# A minibinder on the helices of a bacterial glutathione S-transferase

The starting design was a 75-residue minibinder that laid its second and third helices across a mostly helical face of a bacterial glutathione S-transferase.

Target sequence: MITIYGKRSSGNCYKLQLLLDQLGRDYRWVEVDSTQGETRTAEYLAKNPNGKVPLLELDDGRRLAESNAILCYLAEGTPLLPSDAWLRAQTLQWLFFEQYSHEPYIAVARFISLYLPADHSRQVELPKLHAQGAKALAVMEAHLVSHAWLAGDRYSIADIALYAYTHCAADGGFDLAVYPSVSAWLAHVKAQPGHSPLQH

Starting binder: GDRLAPLGRVLERYAPRSGVAALFLRAFRAMRRKGRSDEEIVRLYVAFYEAFAYDPEPEDREFLRELREVLEALQ

Computed backbone of the complex, before any changes:
Amino acid sequence: MITIYGKRSSGNCYKLQLLLDQLGRDYRWVEVDSTQGETRTAEYLAKNPNGKVPLLELDDGRRLAESNAILCYLAEGTPLLPSDAWLRAQTLQWLFFEQYSHEPYIAVARFISLYLPADHSRQVELPKLHAQGAKALAVMEAHLVSHAWLAGDRYSIADIALYAYTHCAADGGFDLAVYPSVSAWLAHVKAQPGHSPLQH
Amino acid sequence: GDRLAPLGRVLERYAPRSGVAALFLRAFRAMRRKGRSDEEIVRLYVAFYEAFAYDPEPEDREFLRELREVLEALQ
């Protein structure tokens, strides 16, 4: 049985919950609260020197960090990661987009908005986070006008990766009603067999 | 008439010199083919403008200026 070290309310960890539930795979979940310093203990840093969640641990003791790398590993040999070289590259392209262009703005806006007081000094970051996150949503919207899914013509880990923080982006102050193709895509992802909700 | 023809013309003018305009032109044409309402398209392009006008790339500045003007006339 594989083990996920994660925080249930984290969008990055939610990527793995959603994938595993849709693959019908059993897994053990170990809750690790990064907001309480639990990823910075000597014990956790021995497992993941970068001190972050999620972390995958296999029965043989091998460990893999980075949510998008873990998605690739777990989806290998399934329909959710294409075997065709071009389609696989397009899937990876969206994973790198998620990691570099989307998550750093939308996830951070969510964190500030949900967990920090209204007078916290970081509230001043929101206008820039909103602009950069909206650029990512605009790229997604323009693509999804003409495509049902992000990579190719089928549901994949690209959709799982981008869904994780997009579907709860309103928590960070993004107005998804403005993006009708993104909104329709969110409903399509939610309708996929085995879909499970983000926990709070 | 075609209320959004001015928007389409700005997108077409700048698509050869702005990758953002080229992307937006393809999206605009797709939305029109699908029969999306003028109001929905204008609202979306106002949101697009606001996102990209925050610290714009030099090659997009003229496009974004003209985009703003046409969107103001349509609102």
């Amino acid at each position: 049985m594989i083990t996920i070290y994660g925080k249930r309310s984290s969008g990055n960890c939610y990527k793995l919950q959603l994938l595993l539930d849709q693959l019908g795979r059993d897994y053990r979940w170990v809750e690790v609260d990064s907001t309480q310093g639990e990823t910075r203990t000597a014990e956790y840093l021995a497992k993941n020197p970068n001190g972050k969640v999620p972390l995958l641990e296999l029965d043989d003791g091998r460990r893999l960090a980075e949510s998008n790398a873990i998605l690739c590993y777990l989806a290998e040999g399934t329909p959710l990661l294409p075997s065709d070289a071009w389609l696989r590259a397009q899937t990876l392209q969206w994973l790198f987009f998620e990691q570099y262009s989307h998550e750093p703005y939308i996830a951070v806006a969510r964190f500030i908005s949900l967990y920090l007081p209204a007078d916290h000094s970081r509230q001043v970051e929101l206008p820039k986070l909103h602009a950069q996150g909206a650029k990512a949503l605009a790229v997604m919207e323009a693509h999804l006008v003409s495509h049902a899914w992000l990579a190719g013509d089928r549901y994949s880990i690209a959709d799982i990766a981008l869904y994780a923080y997009t579907h709860c982006a309103a928590d960070g102050g993004f107005d998804l009603a403005v993006y009708p193709s993104v909104s329709a895509w969110l409903a399509h992802v939610k309708a996929q067999p085995g879909h499970s909700p983000l926990q709070h | 008439g075609d209320r959004l023809a001015p928007l389409g013309r700005v997108l077409e003018r700048y698509a050869p010199r702005s990758g953002v305009a080229a992307l937006f032109l393809r999206a605009f044409r797709a939305m029109r083919r699908k029969g999306r309402s003028d109001e929905e398209i204008v609202r979306l392009y106002v949101a697009f403008y606001e996102a990209f006008a925050y610290d714009p790339e030099p090659e997009d500045r003229e496009f974004l200026r003209e985009l703003r003007e046409v969107l103001e006339a349509l609102q």

The binder's helix 2 covered target A142 and V145, and binder K34 hydrogen-bonded to the backbone of that valine. The following loop reached target E141, P180 and S181, while helix 3 ran from target P180 past A138 and K135 to K128. All structures and outcomes here were computed, and nothing was measured experimentally. Each mutant was built from and compared with the parent, meaning the best design up to that point.

## The connecting loop and its flanking helices

With R36F, in the binder's loop, predicted affinity increased. The arginine had formed a salt bridge with target E141, hydrogen-bonded to S181 and leaned against P180. Phenylalanine kept only the proline contact. Exposed polar pairs compete with water, so an aromatic ring against proline may have been worth more than the bonds it replaced. This mutant became the parent.

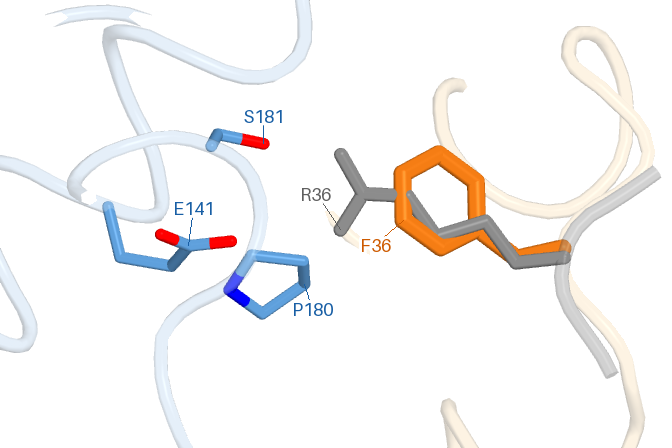
R36F beside target E141, P180 and S181, with the old side chain in gray, the new one in orange and target residues in blue. The close-ups each come from a single predicted structure, whose polar contacts are dashed; the text goes by what most predictions agree on, which may be fewer bonds.

A53S, in helix 3, left predicted affinity essentially unchanged. Neither alanine nor serine made lasting contact with the target, so the added hydroxyl presumably had no partner there. The edit was not kept.

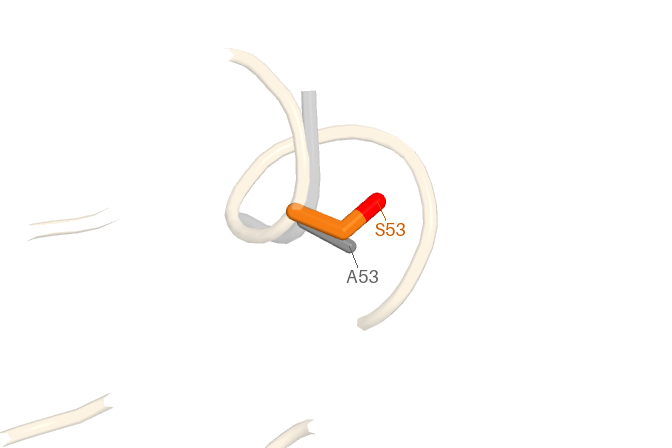
A53S, with no target residue near enough to be drawn.

M31I, in helix 2, brought a large predicted loss. Both side chains touched target V145, but binder L23 lost its contact with target V139. Isoleucine branches close to the backbone and may have shifted the helix where flexible methionine had fitted, although the contacts hardly explain so large an effect.

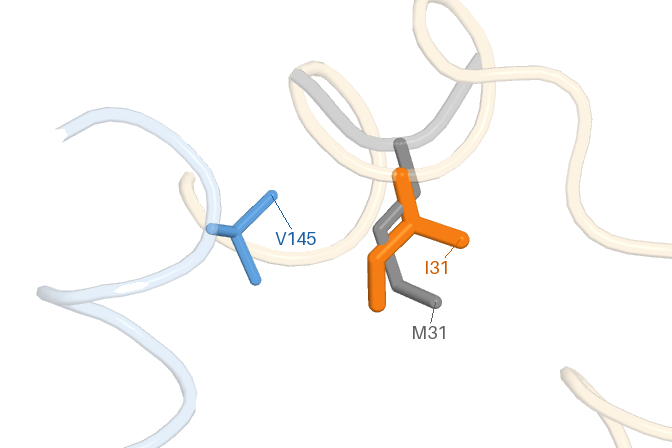
M31I next to target V145.

The helix 3 mutant Y54L underperformed badly in silico. Tyrosine had stretched across target P127, K128 and A131, whereas leucine reached only A131. Elsewhere, binder F48 met target A142 and the backbone of binder D55 hydrogen-bonded to target K135, but binder A30, F36 and L44 parted from target V145, P180 and Y179, respectively. Such distant changes suggest that the binder settled differently without the ring.

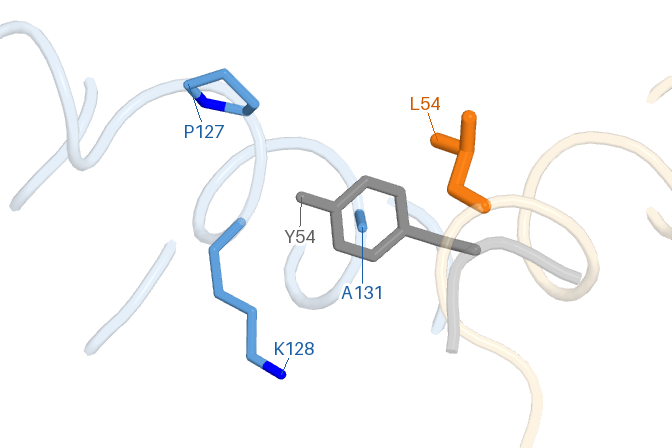
Y54L alongside target P127, K128 and A131.

## Helix 2 over target A142

L23I made no appreciable difference to predicted affinity. Leucine had rested on target V139 and A142, while isoleucine merely grazed A142. Close contact here therefore seemed dispensable, which also makes it a weak explanation for the M31I result. The parent kept its leucine.

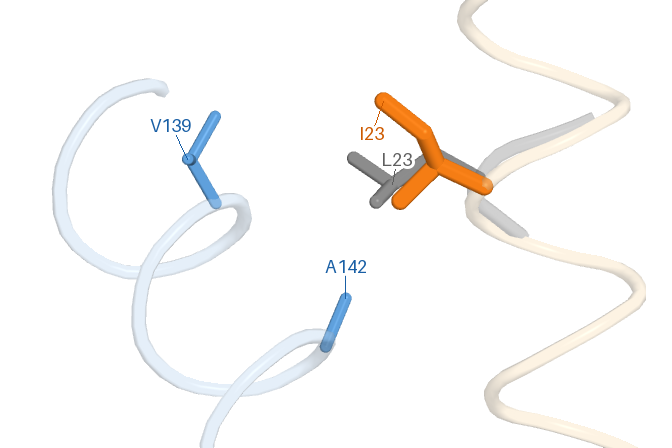
L23I near target V139 and A142.

One turn along, A27K was expected to reduce affinity sharply. Alanine had sat directly against target A142, and with lysine the binder could not be placed reliably, so the new contacts are unknown. A long, charged side chain probably had no room where the helices came so close.

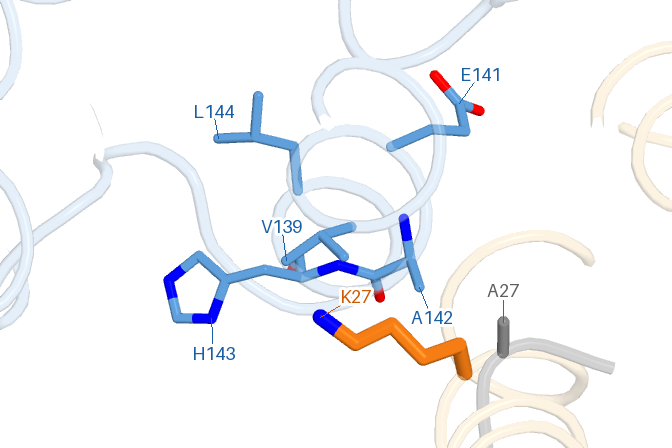
A27K laid onto the parent's pose, with target V139, E141, A142, H143 and L144.

## Along the target helix from K135 to S146

Predicted affinity decreased steeply with F52M, in helix 3. The ring had covered target K135 and A138. Methionine held only K135, and binder A51 lost its own contact with that lysine. A flat ring may cover the lysine's hydrocarbon stem and the nearby alanine better than a thin, flexible chain can.

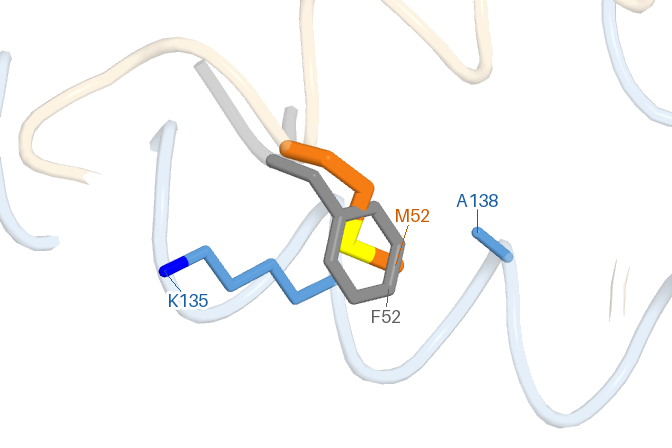
F52M facing target K135 and A138.

L44M, earlier in the same helix, also produced a large predicted loss. Leucine had lain against target E141 and Y179. Methionine kept E141 but traded Y179 for P180, and binder F52 came away from target A138. Leucine's forked tip may have helped seat the whole helix.

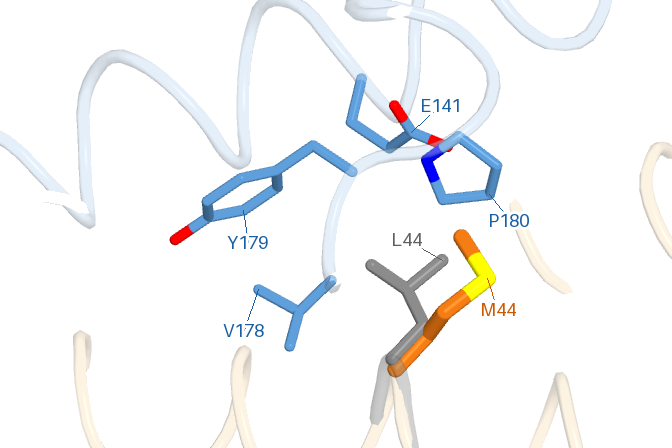
L44M among target E141, V178, Y179 and P180.

A51E, also in helix 3, fell far short of the parent in silico. Alanine had nestled against target A134 and K135, and the mutant yielded no trustworthy arrangement of the complex. Glutamate can pair with lysine, but here lack of space or the cost of burying a charge probably mattered more.

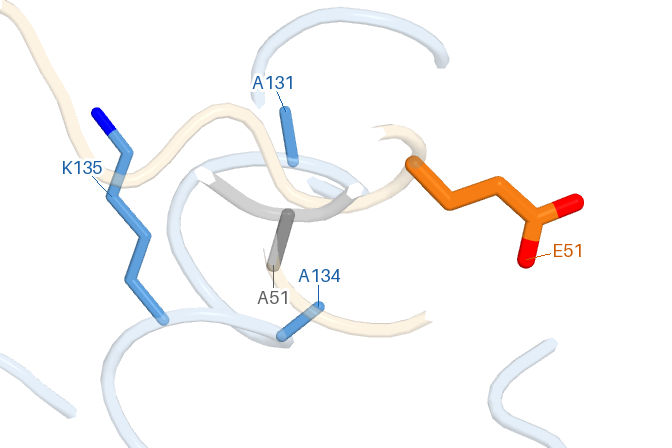
A51E superimposed on the parent's pose, with target A131, A134 and K135.

Back in helix 2, A30I was roughly neutral for predicted affinity. Isoleucine kept alanine's contact with target V145 and added S146, while binder M31 lost touch with V145. The changes may have cancelled out, and the edit was not carried forward.

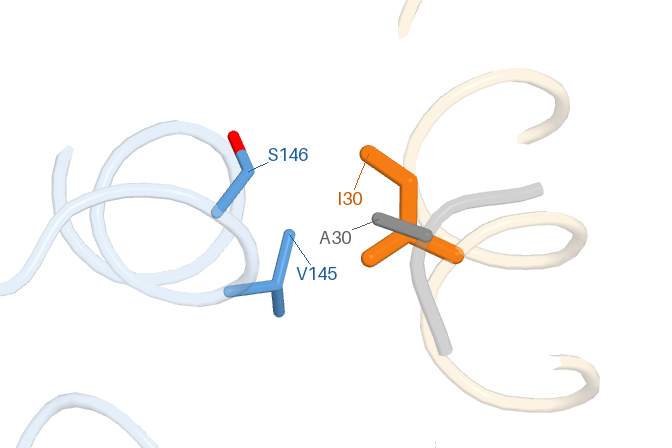
A30I beside target V145 and S146.

## The contact face of helix 3

A51L was expected to reduce affinity greatly. In place of alanine's close fit against target A134 and K135, there was no dependable placement of the binder. Since nonpolar leucine fared as poorly as glutamate, size was the likely shared problem.

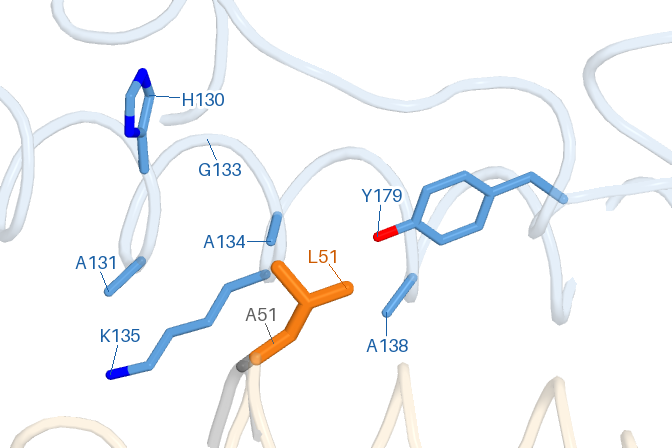
A51L laid onto the parent's pose, with surrounding target residues including A131, A134, K135, A138 and Y179.

Y54E led to a large predicted loss. Glutamate retained target A131 but gave up P127 and K128, and binder L44 slipped off target Y179. No salt bridge to target K128 appeared. Together with Y54L, this pointed to the reach and broad surface of tyrosine as the useful features.

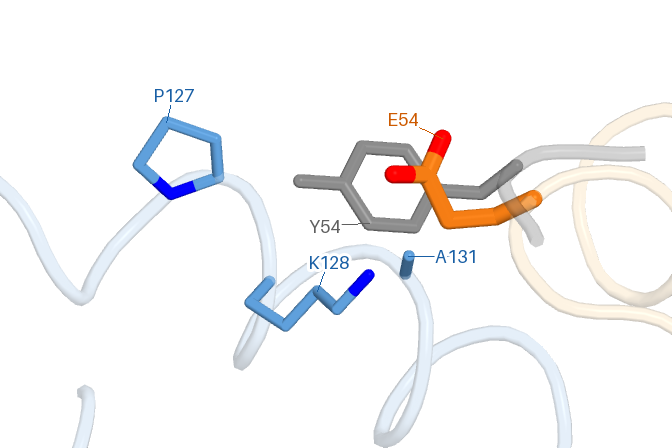
Y54E near target P127, K128 and A131.

With A47F, predicted affinity decreased markedly. Alanine had touched only target V178, and phenylalanine added A134 and Y179. However, binder F36 lost target P180 and binder L44 lost target Y179. The ring may have acted as a wedge, gaining local contacts while disturbing the fit elsewhere.

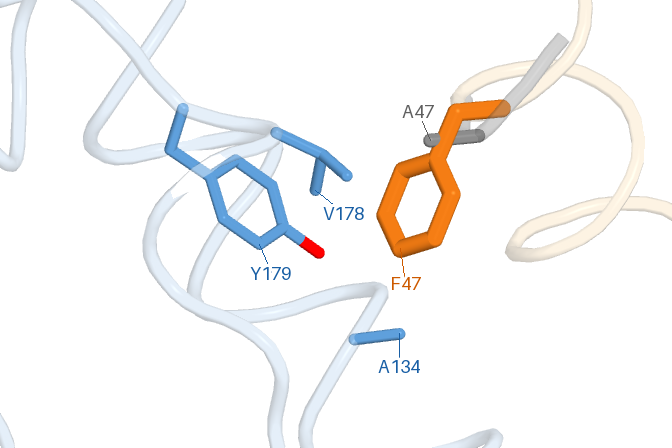
A47F among target A134, V178 and Y179.

F52W outperformed the parent in silico. Tryptophan lay on target K135 and A138 just as phenylalanine had, while binder L23 lost target V139 and binder F48 lost target E141. These contacts alone do not explain the gain. The larger ring may have covered the same patch more fully, which would also fit the result with slender methionine. This mutant, R36F+F52W, became the parent.

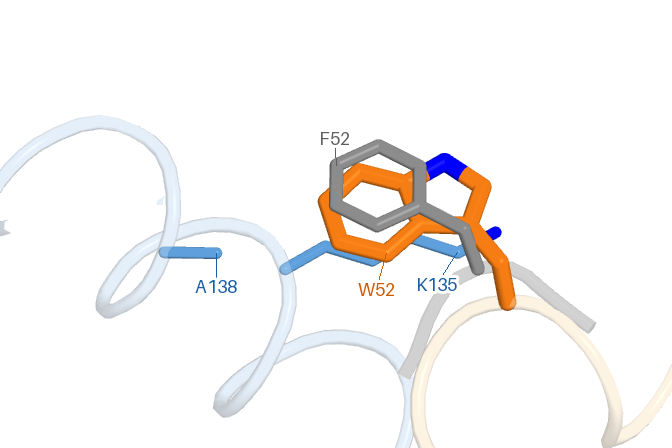
F52W against target K135 and A138.

A large predicted loss followed from A47E. In the new parent, alanine only skimmed target V178 and Y179, whereas glutamate pressed against V178. That put a charge beside a nonpolar side chain, but because phenylalanine had also done badly here, crowding is the simpler inference.

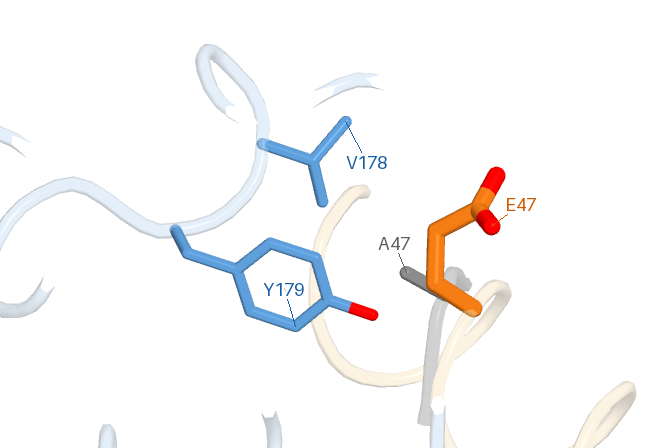
A47E next to target V178 and Y179.

F48I delivered a predicted gain. Phenylalanine had rested on target A138, which isoleucine only brushed, but binder F24 on helix 2 now reached target A138 and A142. Trimming one side chain apparently let another move into the interface. The edit was kept.

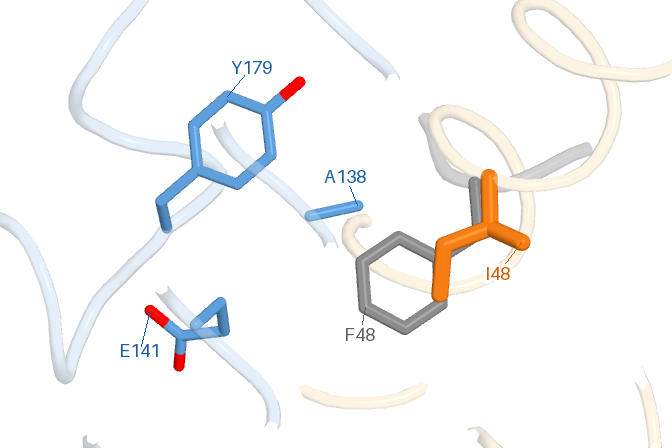
F48I with target A138, E141 and Y179.

## The interface as a whole

The best design overall was R36F+F48I+F52W, a large predicted gain over the starting binder.

Final binder: GDRLAPLGRVLERYAPRSGVAALFLRAFRAMRRKGFSDEEIVRLYVAIYEAWAYDPEPEDREFLRELREVLEALQ

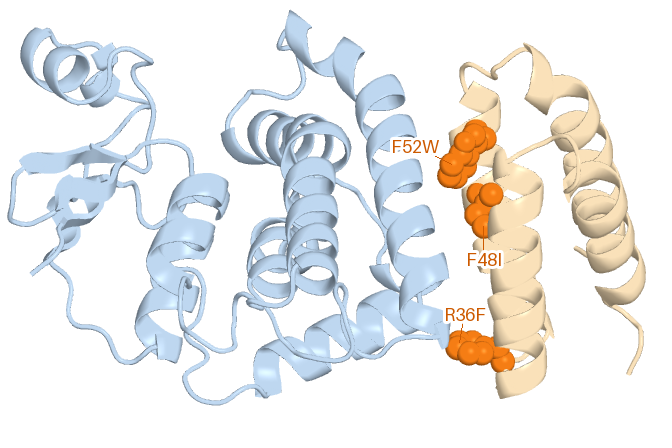
The final complex, with the target in pale blue, the binder in pale orange and the side chains that differ from the start as orange spheres.

The predictions favored a largely nonpolar binder face with aromatic rings at particular spots: F36 on target P180, W52 over target K135 and A138, and Y54 across target P127, K128 and A131. They also favored keeping binder M31 at target V145 and binder L44 at target E141 and Y179, where even conservative edits were costly. At binder position 48, isoleucine was preferred to phenylalanine, probably because it made way for binder F24. The hydrogen bond from binder K34 to target V145 persisted, though its value was never tested.

Where the chains ran close, at binder positions 27, 47 and 51, the predictions favored alanine over every larger residue tried, charged or not. Binder positions 23, 30 and 53 tolerated their edits without benefit. On this computed evidence, a binder should avoid enlarging those close-set alanines or removing the rings at positions 52 and 54, and any new local contact should be weighed against what it displaces elsewhere.